Scientist: The target is a bacterial DUF309 domain-containing protein, with this sequence: MSAKRLFPDKKFPHYTFVPGKNIHPEKDGGHMEGQVELNPPPMDPKKFWESETFLYALDLYNYGYYWEGHVWLEALWHAAHKEGLMGDFLKGLIKLCAAGVKAKTGQADPVKGHAKRARELFIKVGSQIHDQHFAGFSLLNLASQAEDISENAATYAQDAPIEGAIFPLPLYPQSRV

The starting minibinder is: SLRQEIFDTIRELNRRGDPALDNVLYDARSAVEAVEERPGDPEAVAALRRAIEELSKYSKDPRARQLVELLQQMLAQQ

Colleague: All the structures and binding effects here are computed predictions, not laboratory measurements.

Scientist: Is G17K, in a binder loop, predicted to be neutral for binding?

Colleague: No, it's predicted to be severely detrimental, so the starting design remains the running best. The binder's Gly17 just brushes the target's Lys27, and the mutant cannot be placed reliably on the target. Lysine may repel Lys27, or the loop may need glycine's flexibility.

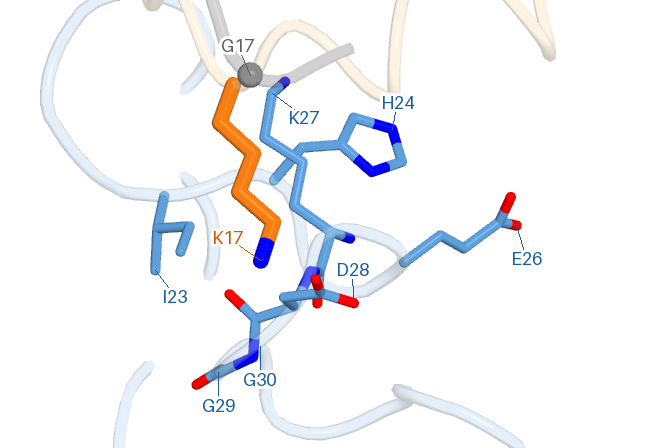
G17K overlaid on the earlier pose near the target's His24, Glu26 and Lys27, with the old side chain gray, the new one orange and target residues blue. In every panel, a dashed line is a polar contact in that particular model; the text follows the consensus of the predictions, so the two can differ.

Scientist: True or false: R15F, in the binder's first helix, would outperform the running best.

Colleague: False, the two are predicted to tie, so Arg15 stays. Its salt bridge to the target's Glu26 gives way to phenylalanine resting against Glu26 and Lys27, while the binder's Asn14 loses a backbone hydrogen bond to Lys27. The new packing may offset those losses.

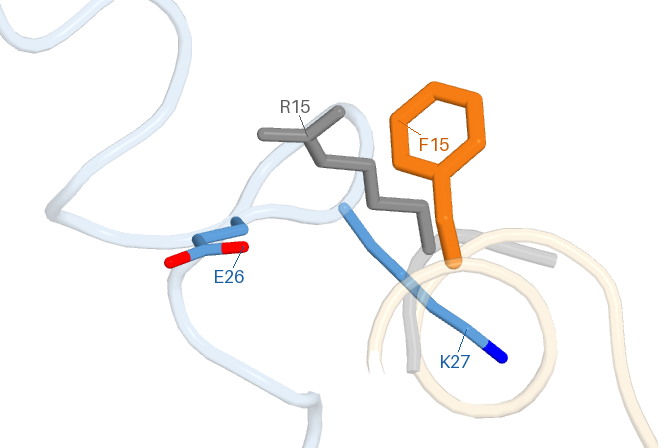
R15F beside the target's Glu26 and Lys27.

Scientist: Is predicted binding preserved with E33D and E36Q, in the second helix?

Colleague: Preserved and improved, making this the running best. The contacts don't explain it: the binder's residue 33 stays near the like-charged target Glu74, and residue 36 has no steady partner before or after. A shorter side chain and less negative charge might ease repulsion, but neither substitution is tested alone.

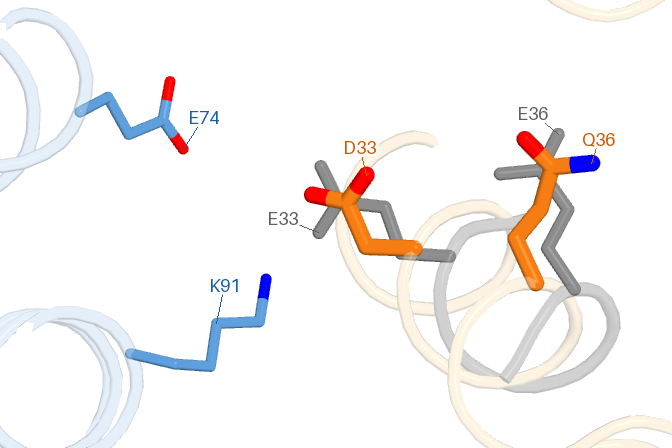
E33D and E36Q with the target's Glu74 and Lys91.

Scientist: Is predicted binding better after D27Q, in the same helix, or not?

Colleague: Not. It's far worse, and we keep Asp27. This binder residue forms a salt bridge with the target's Lys102, and with glutamine no dependable binding arrangement emerges. Glutamine can hydrogen-bond but is uncharged, which suggests the charge pair is an anchor.

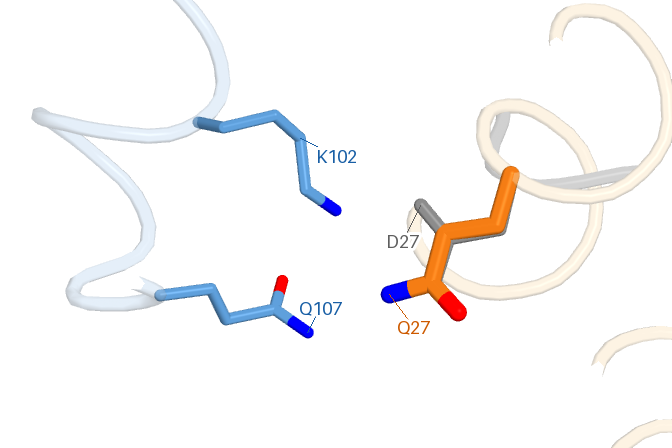
D27Q overlaid on the earlier pose, with the target's Lys102 and Gln107.

Scientist: How does E37M, further along that helix, alter recognition of the target?

Colleague: Predicted recognition worsens sharply, so Glu37 stays. The binder's glutamate pairs with the target's Arg117, whereas the methionine mutant has no convincing placement. A hydrophobic side chain probably leaves this basic patch without the countercharge it needs.

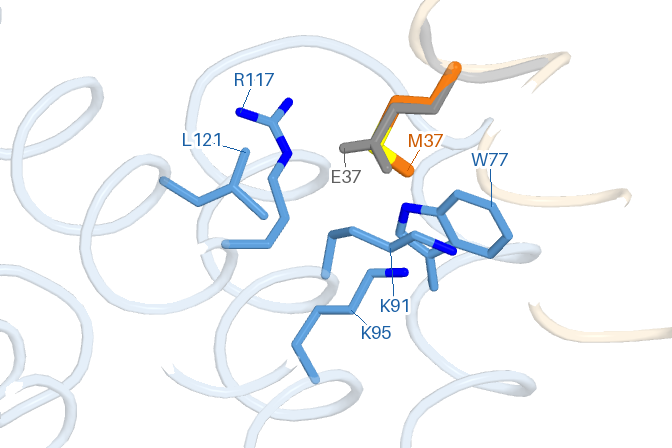
E37M overlaid on the earlier pose, among the target's Trp77, Lys91, Lys95, Arg117 and Leu121.

Scientist: Is P19Q, near the start of the second helix, a neutral change?

Colleague: No, it's predicted to be beneficial and joins the running best. The binder's Pro19 has no steady contact, but glutamine reaches the target's loop at Gly20 and Asn22. The binder's Arg11 also pairs with target Glu26, and its Asp22 meets target His24, though its Asn14 loses the backbone bond to target Lys27. A longer, flexible side chain seems to suit this loop.

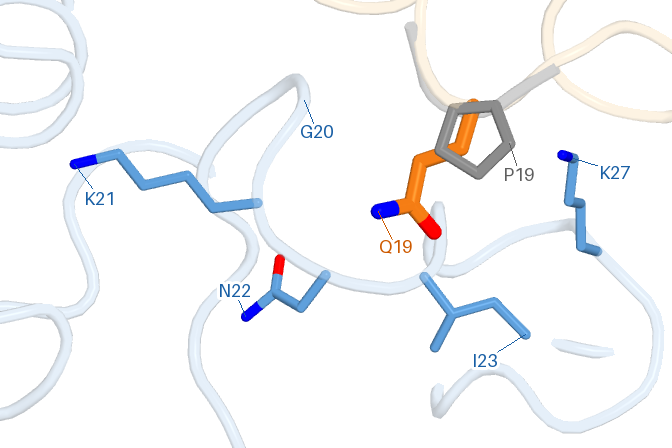
P19Q by the target's Gly20, Lys21, Asn22, Ile23 and Lys27.

Scientist: True or false: Y26F, S30I and A34D together, all in the second helix, would beat the running best.

Colleague: True, the mutant is predicted to outperform it, and all three carry forward. The binder's Phe26 keeps tyrosine's contacts with the target's Pro19, Trp67, Val101 and Lys102, and adds His70 and Ala98. Where the binder's Ser30 only grazes target His114, isoleucine lightly touches a wider patch, including Lys95 and Ala98. The binder's Asp34 forms salt bridges with target Lys91 and Lys95, where alanine has no steady partner.

Elsewhere, the binder's Gln19 now hydrogen-bonds to the backbone of target Asn22, and its Arg11 loses target Glu26. Closer hydrophobic packing and new charge pairs could both help, but the credit can't be divided.

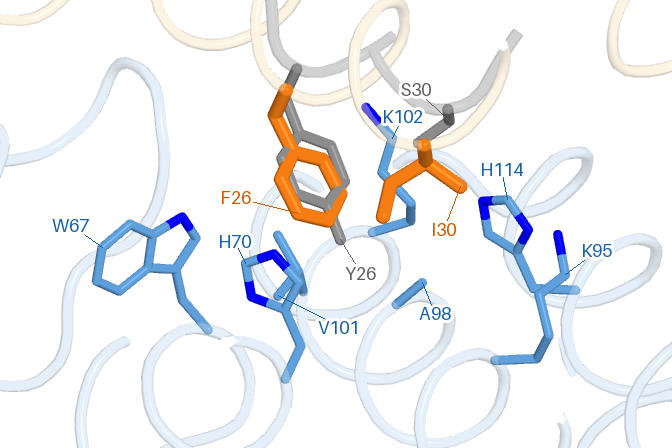
Y26F and S30I among the target's Trp67, His70, Lys95, Ala98, Val101, Lys102 and His114.

Scientist: Is binding preserved with R16H, in the first helix?

Colleague: Yes, essentially preserved in the prediction, so the running best stands. Both side chains only skim the target's Lys27, which suggests a peripheral position. The binder's Gln36 loses a hydrogen bond to target Lys82 without evident cost.

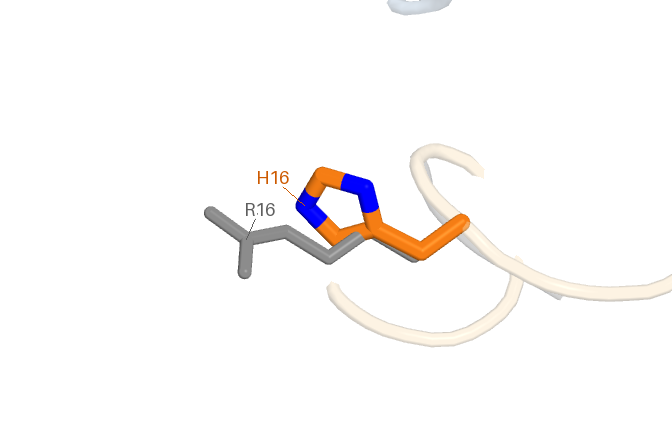
R16H, with no target residue close enough to draw.

Scientist: Is predicted binding better after R29H, in the second helix, or not?

Colleague: Not better; about the same, so Arg29 stays. Histidine replaces its salt bridge to the target's Glu74 with a hydrogen bond and close contact. The binder's Gln19 and Asp33 lose their bonds to target Asn22 and Lys82, while its Ile30 settles against target Ala98. A hydrogen-bond donor appears sufficient opposite Glu74.

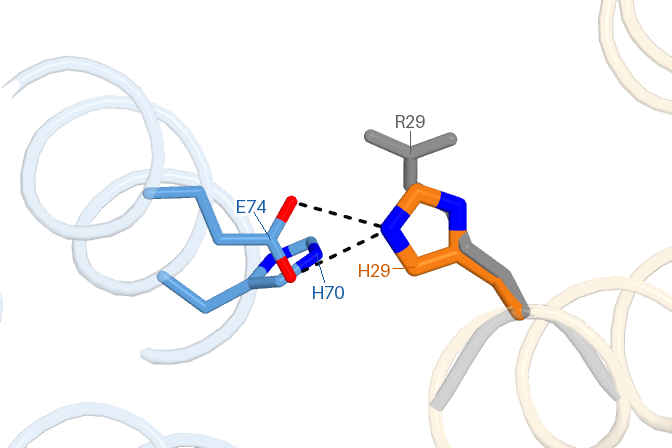
R29H beside the target's His70 and Glu74.

Scientist: How do N23S and F26A, in that same helix, alter recognition?

Colleague: Predicted recognition worsens, and neither is kept. The binder's Asn23 hydrogen-bonds to the target's Lys102 and Gln107, which the shorter serine hardly reaches. Alanine at binder position 26 retains only target Pro19, giving up the ring's contacts with Trp67, His70, Ala98, Val101 and Lys102. Either loss could account for the decline.

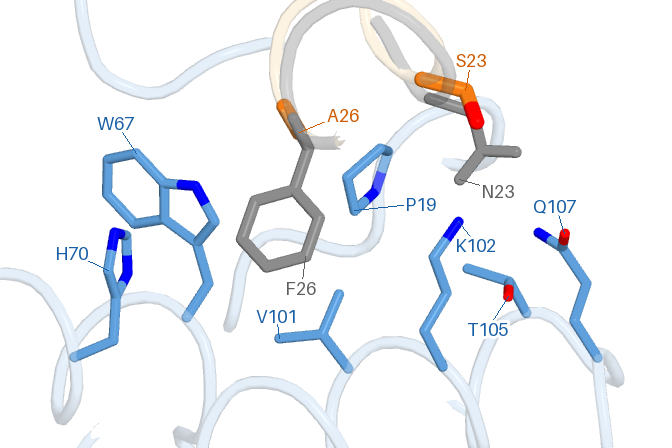
F26A and N23S with the target's Pro19, Trp67, His70, Val101, Lys102 and Gln107.

Scientist: Is M74L, in the binder's fourth helix, neutral for binding?

Colleague: Yes, it's predicted to be neutral, and Met74 stays. Neither hydrophobic side chain makes lasting contact with the target. The binder's Gln36 gains packing against target Lys82, to no clear benefit.

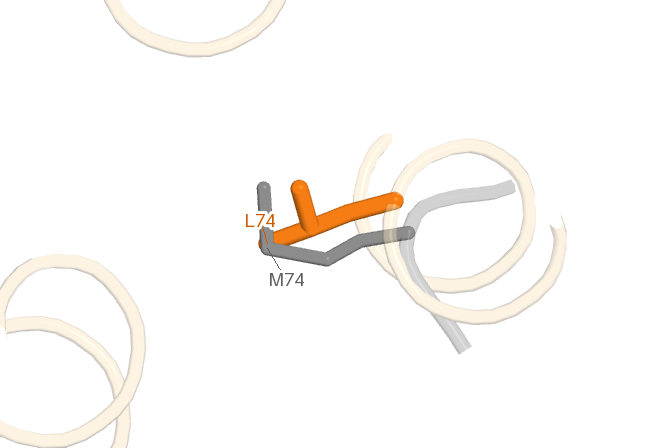
M74L, with no target residue near enough to show.

Scientist: True or false: T9V, R29H and D41N together would outperform the running best.

Colleague: False, the prediction is a tie, so none is adopted. Binder positions 9, in the first helix, and 41, in a loop, have no steady target contact either way. The binder's His29 again hydrogen-bonds to target Glu74, and its Gln19 switches from the backbone of target Asn22 to that of Gly20, apparently an even trade.

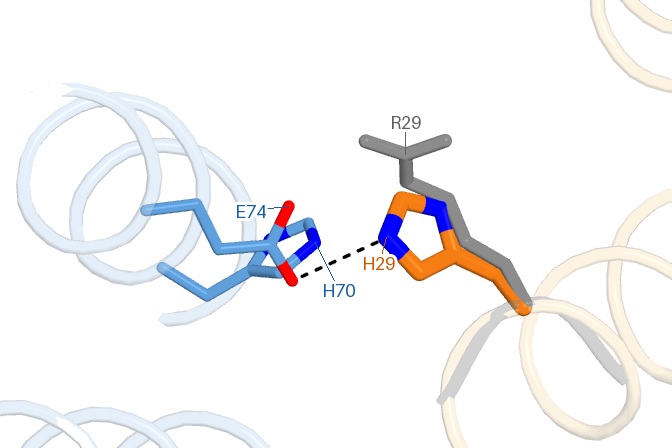
R29H from this mutant, with the target's His70 and Glu74.

Scientist: Is binding preserved with R29H, A64V and Q66E?

Colleague: Yes, predicted binding is essentially preserved, and the running best is unchanged. Binder positions 64 and 66, in the fourth helix, don't engage the target, and His29 behaves as before. The binder's Glu37 gains contact with target Leu121, while its Arg15 loses the salt bridge to target Glu26, another hint that this pair is dispensable.

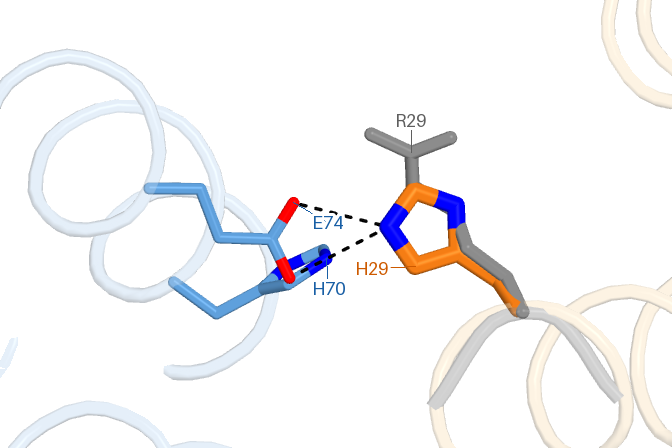
R29H from this mutant, near the target's His70 and Glu74.

Scientist: Is predicted binding better after Q66E alone, or not?

Colleague: Not better; effectively unchanged, so Gln66 stays. Neither side chain has a steady target contact, so the added charge probably lies too far away to matter.

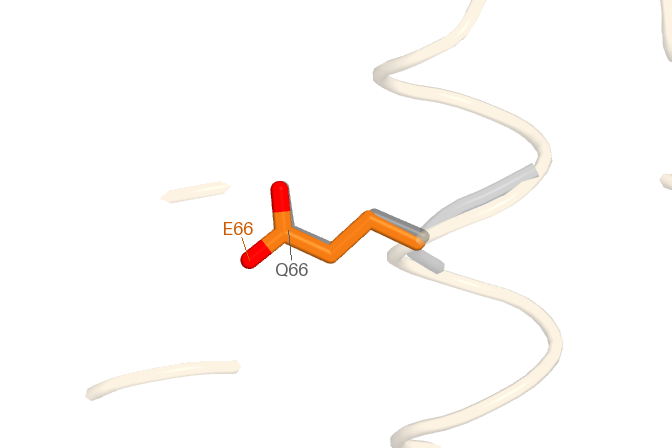
Q66E, with no target residue within drawing range.

Scientist: How do T9V, R29H and A64V together alter recognition?

Colleague: Predicted recognition is about the same, and none carries forward. Neither valine engages the target, and the binder's His29 still meets target Glu74. The binder's Asn14 loses hydrogen bonds to target His24 and Lys27, and its Arg15 loses the bridge to Glu26, while its Gln19 gains target Gly20. This edge of the interface seems able to rearrange at little cost.

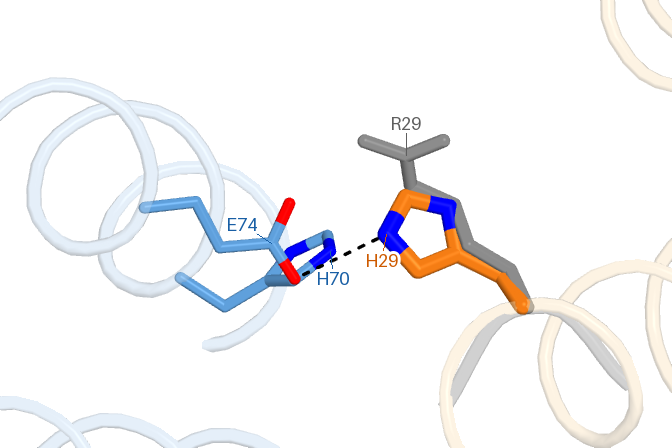
R29H from this mutant, alongside the target's His70 and Glu74.

Scientist: Are R29K, I30V and D33Q, all in the second helix, neutral together?

Colleague: Yes, they're predicted to be neutral, so the running best holds. The binder's Lys29 keeps the salt bridge to target Glu74 and adds a hydrogen bond to His70. The smaller Val30 brushes only target Lys95 and His114. The binder's Gln33 hydrogen-bonds to target Glu74 instead of repelling it, but gives up aspartate's contact with Trp77 and salt bridge to Lys82. These gains and losses may cancel.

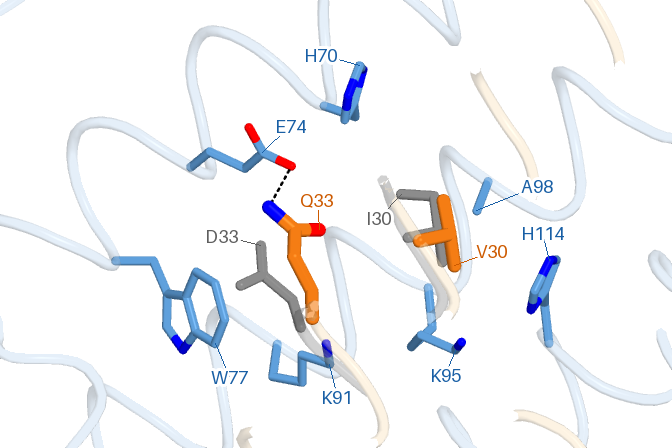
D33Q and I30V among the target's His70, Glu74, Trp77, Lys91, Lys95, Ala98 and His114.

Scientist: Which design is best overall?

Colleague: The one carrying P19Q, Y26F, S30I, E33D, A34D and E36Q. It is predicted to bind far better than the start, with a confidently modelled interface: SLRQEIFDTIRELNRRGDQALDNVLFDARIAVDDVQERPGDPEAVAALRRAIEELSKYSKDPRARQLVELLQQMLAQQ

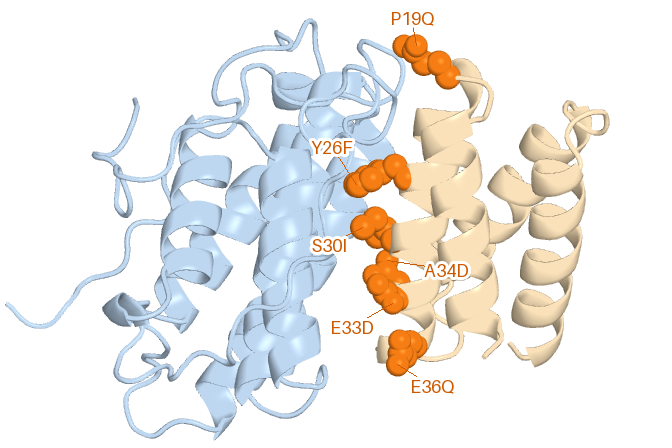
The final complex, with the target pale blue, the binder pale orange and side chains that differ from the start as orange spheres.

Scientist: What does this target want from a binder?

Colleague: The predictions favor an interface carried by the binder's second helix, with acidic side chains facing basic ones: Asp27 opposite target Lys102, Glu37 opposite target Arg117, and probably Asp34 opposite target Lys91 and Lys95. They also favor an aromatic ring at binder position 26 against target Trp67 and Val101, with Asn23 supplying hydrogen bonds nearby, and glutamine at binder position 19 to reach the target's loop.

There is more freedom at binder position 29, where arginine, histidine or lysine can meet target Glu74. Isoleucine or valine at 30 and aspartate or glutamine at 33 also fit, in the combinations tried, while the substitutions away from the interface bring no predicted gain. The changes to avoid are neutralizing the binder's Asp27 or Glu37, shrinking its residues 23 and 26 together, and replacing its Gly17 with lysine.